Scientist: The target is a plasmid recombination protein from Bacteroidales, possibly just one domain of it, and the binder is a 65-residue minibinder.

Target: MGATSIHVQAVKPGSEIHNFREKELDYVRPELSHLNESWVGDSISHRLESAKQRYLDTVGQKMQAKAAPIREGVIVIKQETTMQELQQFATVCKERFGIEAFQIHIHKDEGYMNAKQSSGHLTFMPM

Starting binder: PKMSNPFSSKMMKEDPKKQMKKIREAFKELAEEYGEYLGVEEGEDEDGLPTFNMKPKMDFKDFLQ

Co-folded model of the target and the binder:
Amino acid sequence: MGATSIHVQAVKPGSEIHNFREKELDYVRPELSHLNESWVGDSISHRLESAKQRYLDTVGQKMQAKAAPIREGVIVIKQETTMQELQQFATVCKERFGIEAFQIHIHKDEGYMNAKQSSGHLTFMPM
Amino acid sequence: PKMSNPFSSKMMKEDPKKQMKKIREAFKELAEEYGEYLGVEEGEDEDGLPTFNMKPKMDFKDFLQ
Repeated sequence: MGATSIHVQAVKPGSEIHNFREKELDYVRPELSHLNESWVGDSISHRLESAKQRYLDTVGQKMQAKAAPIREGVIVIKQETTMQELQQFATVCKERFGIEAFQIHIHKDEGYMNAKQSSGHLTFMPM
Repeated sequence: PKMSNPFSSKMMKEDPKKQMKKIREAFKELAEEYGEYLGVEEGEDEDGLPTFNMKPKMDFKDFLQ
């Protein structure tokens, strides 16, 4: 019943606001937000600037805004999945595909229809 | 043999749709190594940037083995 899904999209200016629950959202149950967990190894702004600089250094041109170098992977996970397990998954992605996750959020306050599932948000960029 | 890296810095020159396709193929390869997947739905967000959704048949933790 709890089949895994993986959704990947570009990170937008408001993504961190949503991930830290800094504003009210229709699909969020605020009485459950105390169950959320976050790991932040770096900020999106710092990593975006690093990606822009690396692009300039290697290509010799300024990166276009539409390049969207930072992505988010949203994974449906079981309620018992831990931050350590998501960090292990991030390590596999880094070693296999060169994707470096630098923020991970576990959201347990989404979707009132299935309290046994959670979502894992991994914010990543190419190495 | 060389490892494939779909996210090298030179790949940032590519059209966002091509970048997302390479990301999707990387996740498909991982899912295929551990089983099958039910499908991939491609789409766009409200700004026209590409997205995808994939449903592997395996539980998430199988990726850790």

Where does the binder sit?

Colleague: Its second strand pairs with the target strand around I6 and V8, while its helix and loops lie against the surface around the target's Y55, F89 and F97. Nothing here is measured in a lab: structures and outcomes alike are computed predictions.

Scientist: Every replacement is in the binder, and each mutant is built on the best design so far and compared with it. What about Q19V, F27M and F63W together?

Colleague: Q19 hydrogen-bonds to the target's R71, F27 grazes a hydrophobic patch including I6 and V8, and F63 rests on F89. The calculation disfavors this mutant. V19 meets the target's F124, M27 meets V8 and W63 adds V92. Losing the hydrogen bond may outweigh that packing, though no replacement is isolated.

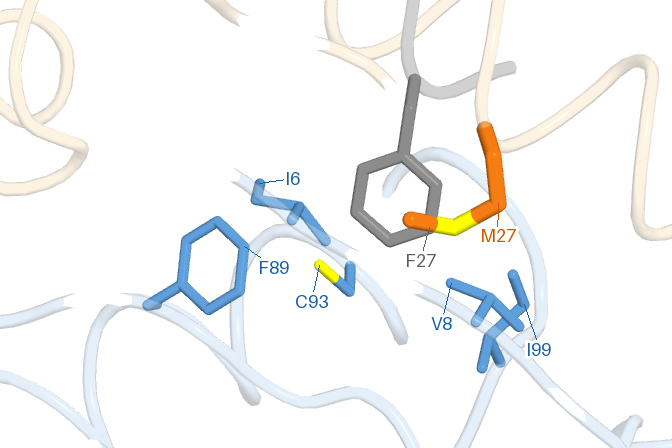
Binder F27M near the target's I6, V8 and F89, with the old side chain gray, the new one orange and target residues blue. Each close-up shows one of several predicted models, with close polar atoms joined by dashes; the text goes by what most predictions agree on, which may be fewer bonds.

Scientist: And P56M, in the second strand?

Colleague: P56 lies against the target's T4 and I6. The replacement is strongly favored by the calculation and is carried forward. M56 keeps both contacts and adds a backbone hydrogen bond with T4. Proline has no amide hydrogen to donate, so removing it probably lets the strands pair further. The binder's I23 also gains contact with the target's I99 and F124.

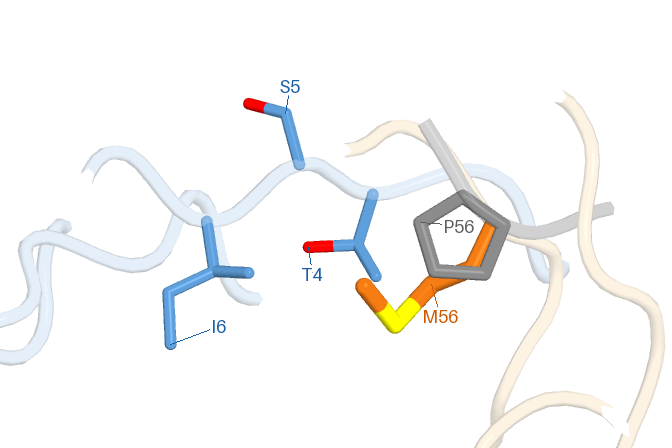
P56M beside the target's T4, S5 and I6.

Scientist: What does N53D do in that strand?

Colleague: N53 only brushes the target's S5, I6 and H7. The mutant is computed to be neutral, so N53 stays. Aspartate is equally peripheral, which likely makes its charge unimportant.

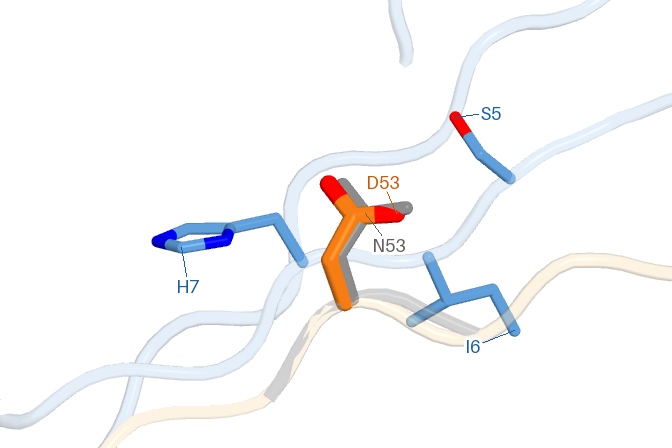
N53D near the target's S5, I6 and H7.

Scientist: How about M12A, in the loop before the helix?

Colleague: M12 touches the target's A51 and Y55. The calculation has no real preference, and the replacement is not kept. Alanine hardly reaches Y55, suggesting that methionine's packing adds little.

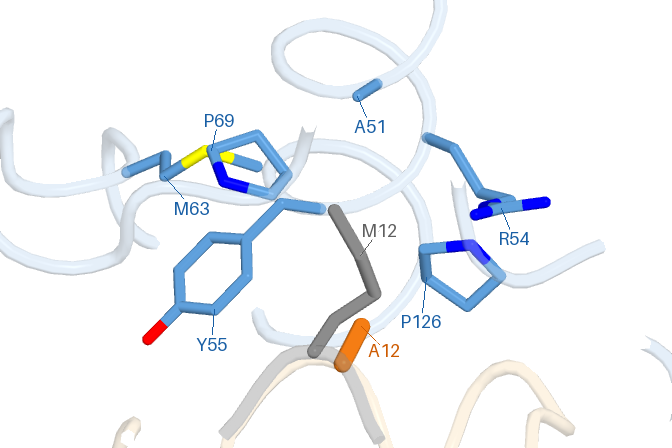
M12A with the target's A51, Y55 and neighbors.

Scientist: What happens with D47Y?

Colleague: D47, in a loop, forms a salt bridge with the target's K12. The computed outcome is unchanged. Tyrosine only skims K12, so that bridge seems dispensable.

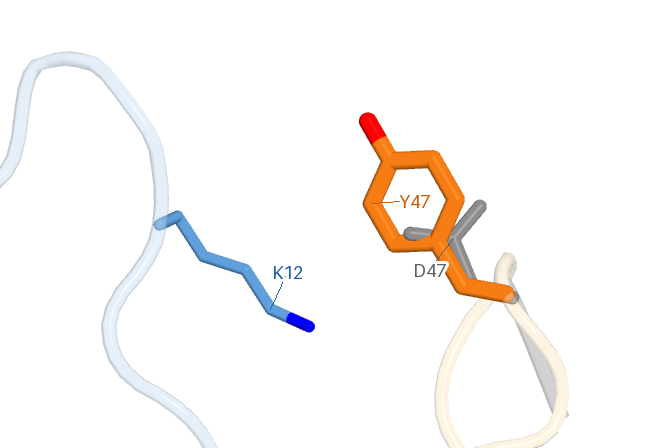
D47Y beside the target's K12.

Scientist: Suppose A26M, D47S and F60Q come together.

Colleague: A26 in the helix touches the target's F97, D47 pairs with K12, and the loop residue F60 nestles among I75, I77, T81, L86 and F89. This combination is computed to be unfavorable. M26 adds the target's I99, S47 loses contact, and Q60 touches only M1. A polar amide poorly replaces a ring in a hydrophobic pocket, so F60Q is my main suspect, though it isn't tested alone.

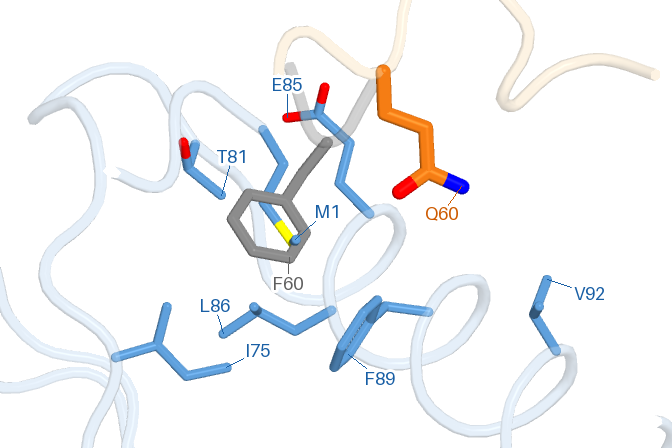
F60Q with the target's M1, I75, L86 and F89.

Scientist: And E14L?

Colleague: E14 is a loop residue with no lasting target contact. The calculation is indifferent. Leucine finds no partner either, which probably explains why.

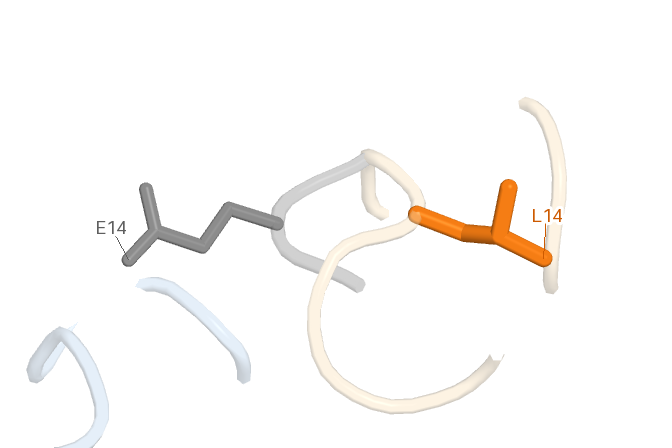
E14L, with the old binder laid onto the new pose and no target residue close enough to draw.

Scientist: What if E14L is joined by A26E and F52Y?

Colleague: E14 is free, A26 touches the target's F97, and the strand residue F52 packs against V8 while its backbone bonds to H7 and V8. The calculation strongly disfavors the mutant. L14 now reaches the target's Y55, M63, A67 and F124, suggesting a shifted loop. E26 puts a charge against F97, and Y52 keeps the backbone bonds but loses the V8 packing, as does the binder's F27. Since E14L alone is neutral, I suspect the added polarity at hydrophobic surfaces.

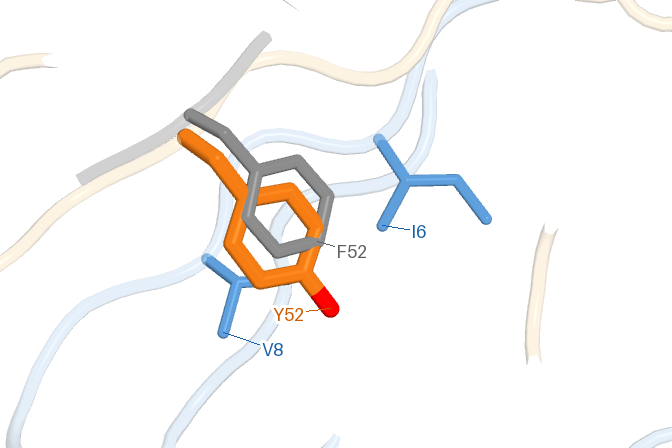
F52Y beside the target's I6 and V8.

Scientist: How does E29V fare in the helix?

Colleague: E29 makes a salt bridge with the target's R96 and leans on F97. It is computed to make no real difference, so E29 remains. Valine gives up the bridge but still touches F97, which may be enough.

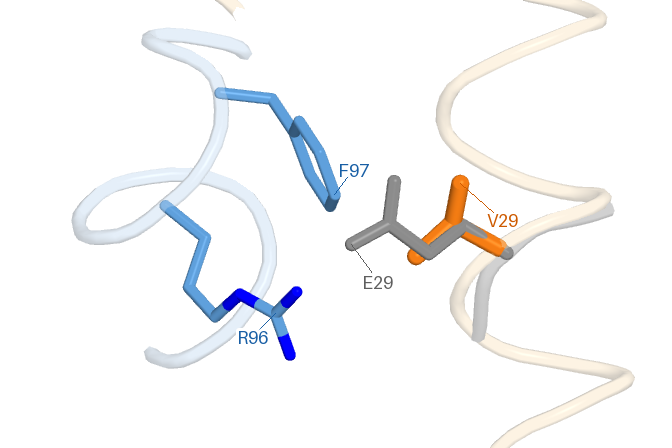
E29V with the target's R96 and F97.

Scientist: Take M58L, D59E and F63Y, in the binder's tail.

Colleague: M58 has a backbone hydrogen bond with the target's G2, D59 pairs with K78, and F63 contacts Q88, F89 and V92. The set is disfavored by the calculation. L58 trades its bond for contact with F89, E59 leaves K78 for M1, and Y63 loses Q88. The tail seems to settle differently, at the cost of two polar links.

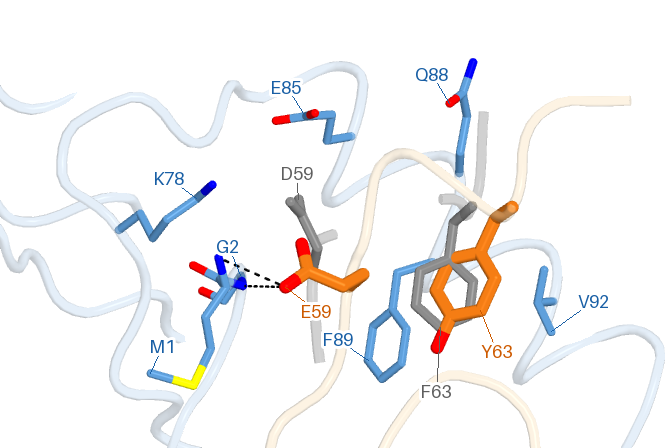
F63Y and D59E with the target's M1, K78, Q88, F89 and V92.

Scientist: What about M11F, M12A and K13F?

Colleague: In this loop, M11 touches the target's P126, M12 touches A51 and Y55, and K13 barely reaches Y55. The mutant is computed to be favorable and becomes the best design so far. F11 covers the target's G98, I99 and P126, A12 touches P126, and F13 lies along the helix at R54, Y55, T58 and V59. M12A alone is neutral, so the rings probably help by burying more nonpolar surface, but their shares can't be separated.

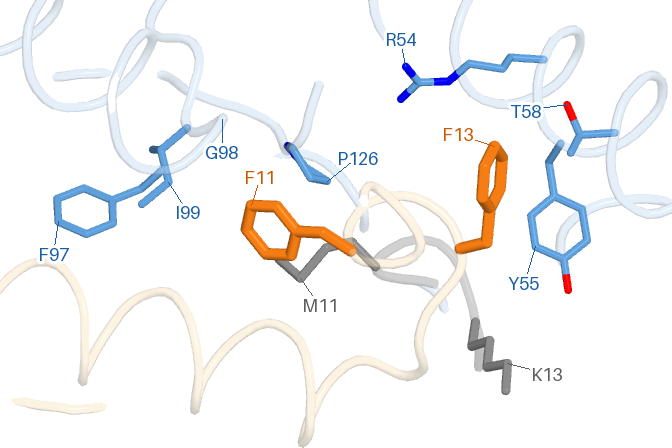
K13F and M11F with the target's R54, Y55, T58, I99 and P126.

Scientist: With those carried forward, what does T51S do?

Colleague: T51, in the second strand, touches the target's Q9. The calculation favors neither version, so threonine stays. Serine holds the same contact, implying that the methyl group matters little.

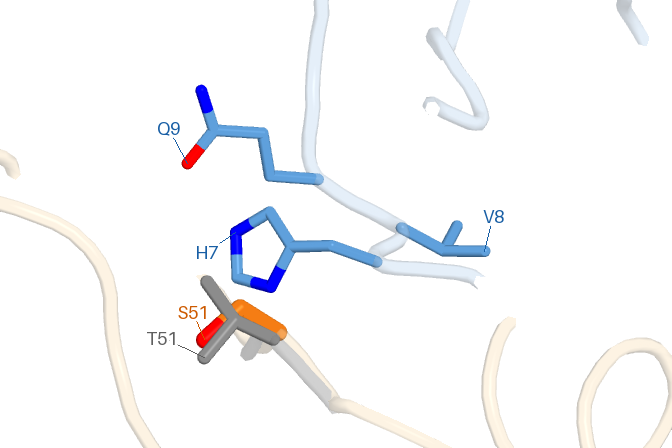
T51S near the target's H7, V8 and Q9.

Scientist: And D45N, in the first strand?

Colleague: D45 forms a salt bridge with the target's K12. This replacement is computed to be neutral and is set aside. Asparagine loses the contact, so this bridge also appears expendable.

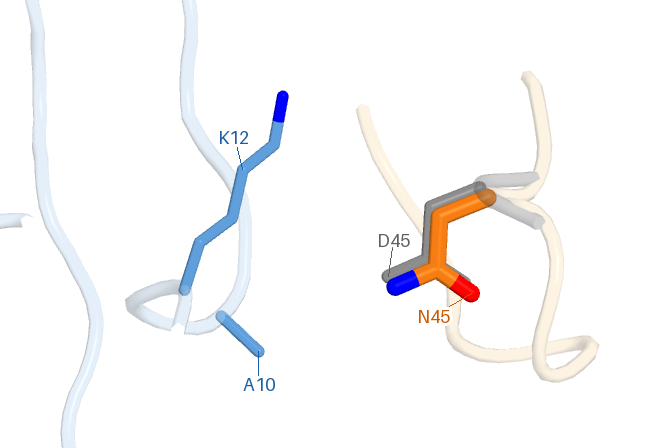
D45N near the target's A10 and K12.

Scientist: How do F11Y, L49Q and T51N do together?

Colleague: F11 covers the target's G98, I99 and P126, the strand residue L49 touches A68, and T51 touches Q9. The calculation disfavors them. Q49 hydrogen-bonds to the backbone of the target's K66 and N51 adds H7, but Y11 has no steady contact and the binder's F13 slips off T58 and V59. The hydroxyl may dislodge the loop, although the other replacements could contribute.

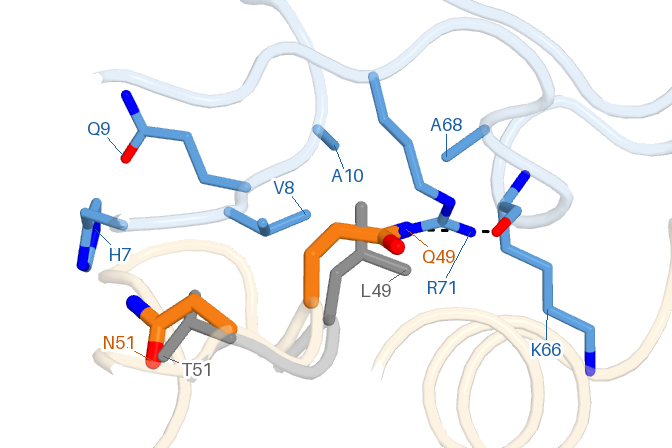
L49Q and T51N with the target's H7, Q9, K66 and A68.

Scientist: What about F63Y by itself?

Colleague: F63 contacts the target's Q88, F89 and V92. The computed result is essentially level, and F63 stays. Tyrosine keeps all those contacts, so the earlier tail mutant more likely suffers from M58L or D59E.

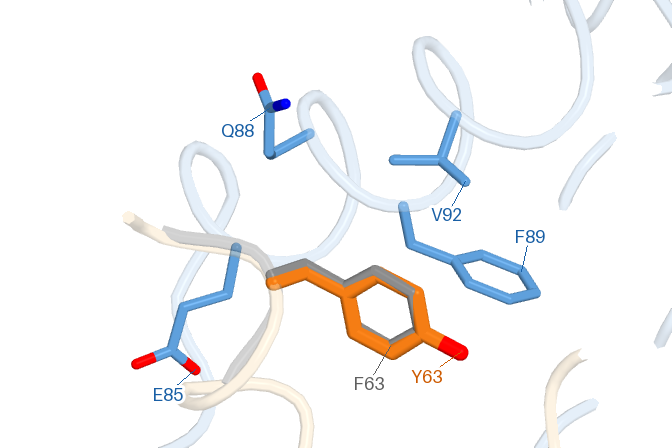
F63Y against the target's Q88, F89 and V92.

Scientist: Consider A12D, T51D and M54I.

Colleague: A12 touches the target's P126, T51 touches Q9, and M54 pairs its backbone with I6. Together they are computed to be unfavorable. D51 gains a hydrogen bond to the target's H7 and I54 adds packing on I6, yet D12 loses contact and the binder's F11 leaves its patch. A charge beside that nonpolar surface plausibly pulls the loop away.

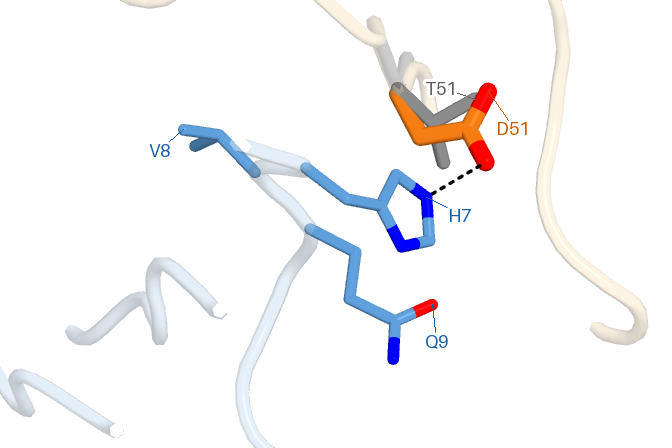
T51D with the target's H7, V8 and Q9.

Scientist: And S9D, F11D and M54Q?

Colleague: The loop residue S9 has no stable partner, F11 covers the target's G98, I99 and P126, and M54 bonds to I6. This mutant is disfavored by the calculation. Q54 preserves the backbone bond, but neither aspartate holds the target, and the binder's F13 leaves T58 and V59. Losing the ring at position 11 is the likeliest cause, though it isn't isolated.

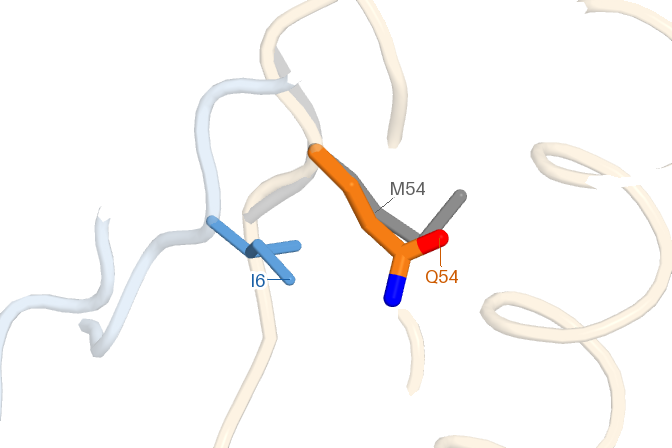
M54Q beside the target's I6.

Scientist: What follows from F11M, L49G and L64E?

Colleague: F11 sits on that same patch, L49 on the target's A68, and the tail's L64 on Q84, E85 and Q88. The mutant is computed to be strongly unfavorable. M11 and G49 make no steady contact, and E64 only grazes Q88. Weakening three separate sites probably adds up, and the target's E85 may repel the glutamate.

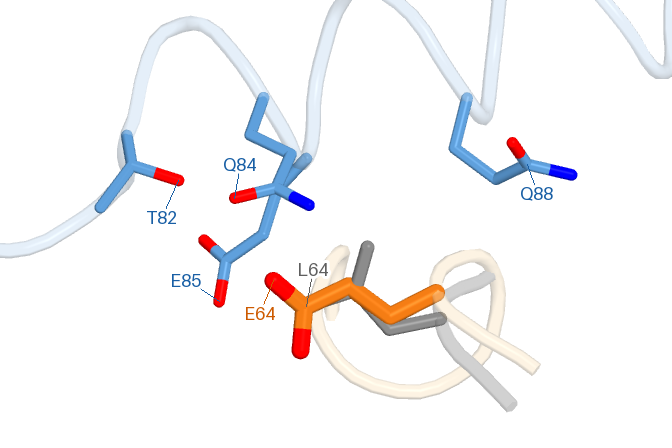
L64E near the target's Q84, E85 and Q88.

Scientist: How about F52Y, K55Y and K61R?

Colleague: F52 packs and bonds with the target's V8, K55 in the same strand brushes T4 and S5, and K61 in the tail touches E85. The calculation disfavors this combination. Y52 keeps its contacts, the binder's Y55 rests on the target's S5, and R61 still touches E85 but comes close to the target's K78. Repulsion between those positive charges may contribute. Both mutants containing F52Y are disfavored, but the contacts here don't show why it would hurt.

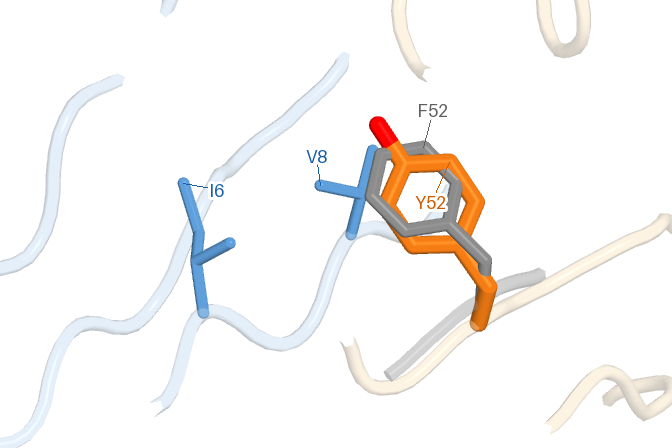
F52Y next to the target's I6 and V8.

Scientist: Which design is best overall?

Colleague: The one carrying M11F, M12A, K13F and P56M. It is strongly favored over the start by the calculation, with a confidently predicted interface, though whether it really binds is unknown.

Final binder: PKMSNPFSSKFAFEDPKKQMKKIREAFKELAEEYGEYLGVEEGEDEDGLPTFNMKMKMDFKDFLQ

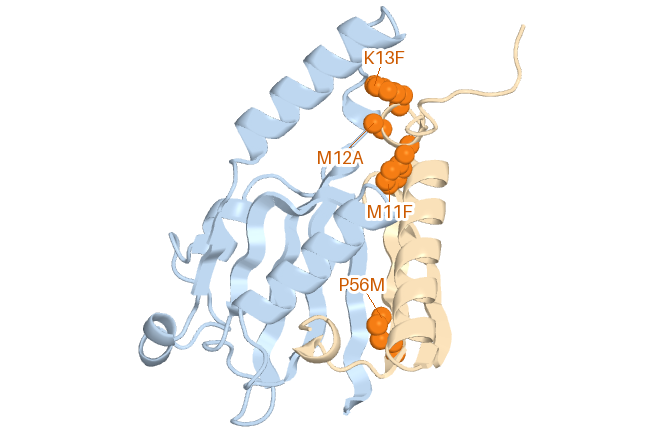
The final complex, with the target pale blue, the binder pale orange and side chains that differ from the start as orange spheres.

Scientist: So what does this target want from a binder?

Colleague: The predictions favor backbone pairing with the target's T4, I6 and V8 through binder positions 56, 54 and 52, with methionine rather than proline at 56. They also favor phenylalanines at binder positions 11 and 13, one over the target's I99 and P126, the other along the helix around Y55.

The favored design keeps hydrophobic side chains elsewhere too: the binder's I23, F27 and F52 around the target's I99 and V8, F60 in the pocket by L86 and F89, and L64 against the neighboring helix surface. Binder position 63 accepts phenylalanine or tyrosine. The binder's Q19 and D59 supply polar links to the target's R71 and K78, while the salt bridges from binder positions 29, 45 and 47 each seem optional.

The predictions argue against polar or charged side chains at binder positions 11, 12, 26, 60 and 64, glycine at 49, tyrosine at 52, and arginine at 61 near the target's K78. Those warnings come from combined replacements, so each is less certain than the case for replacing proline at 56.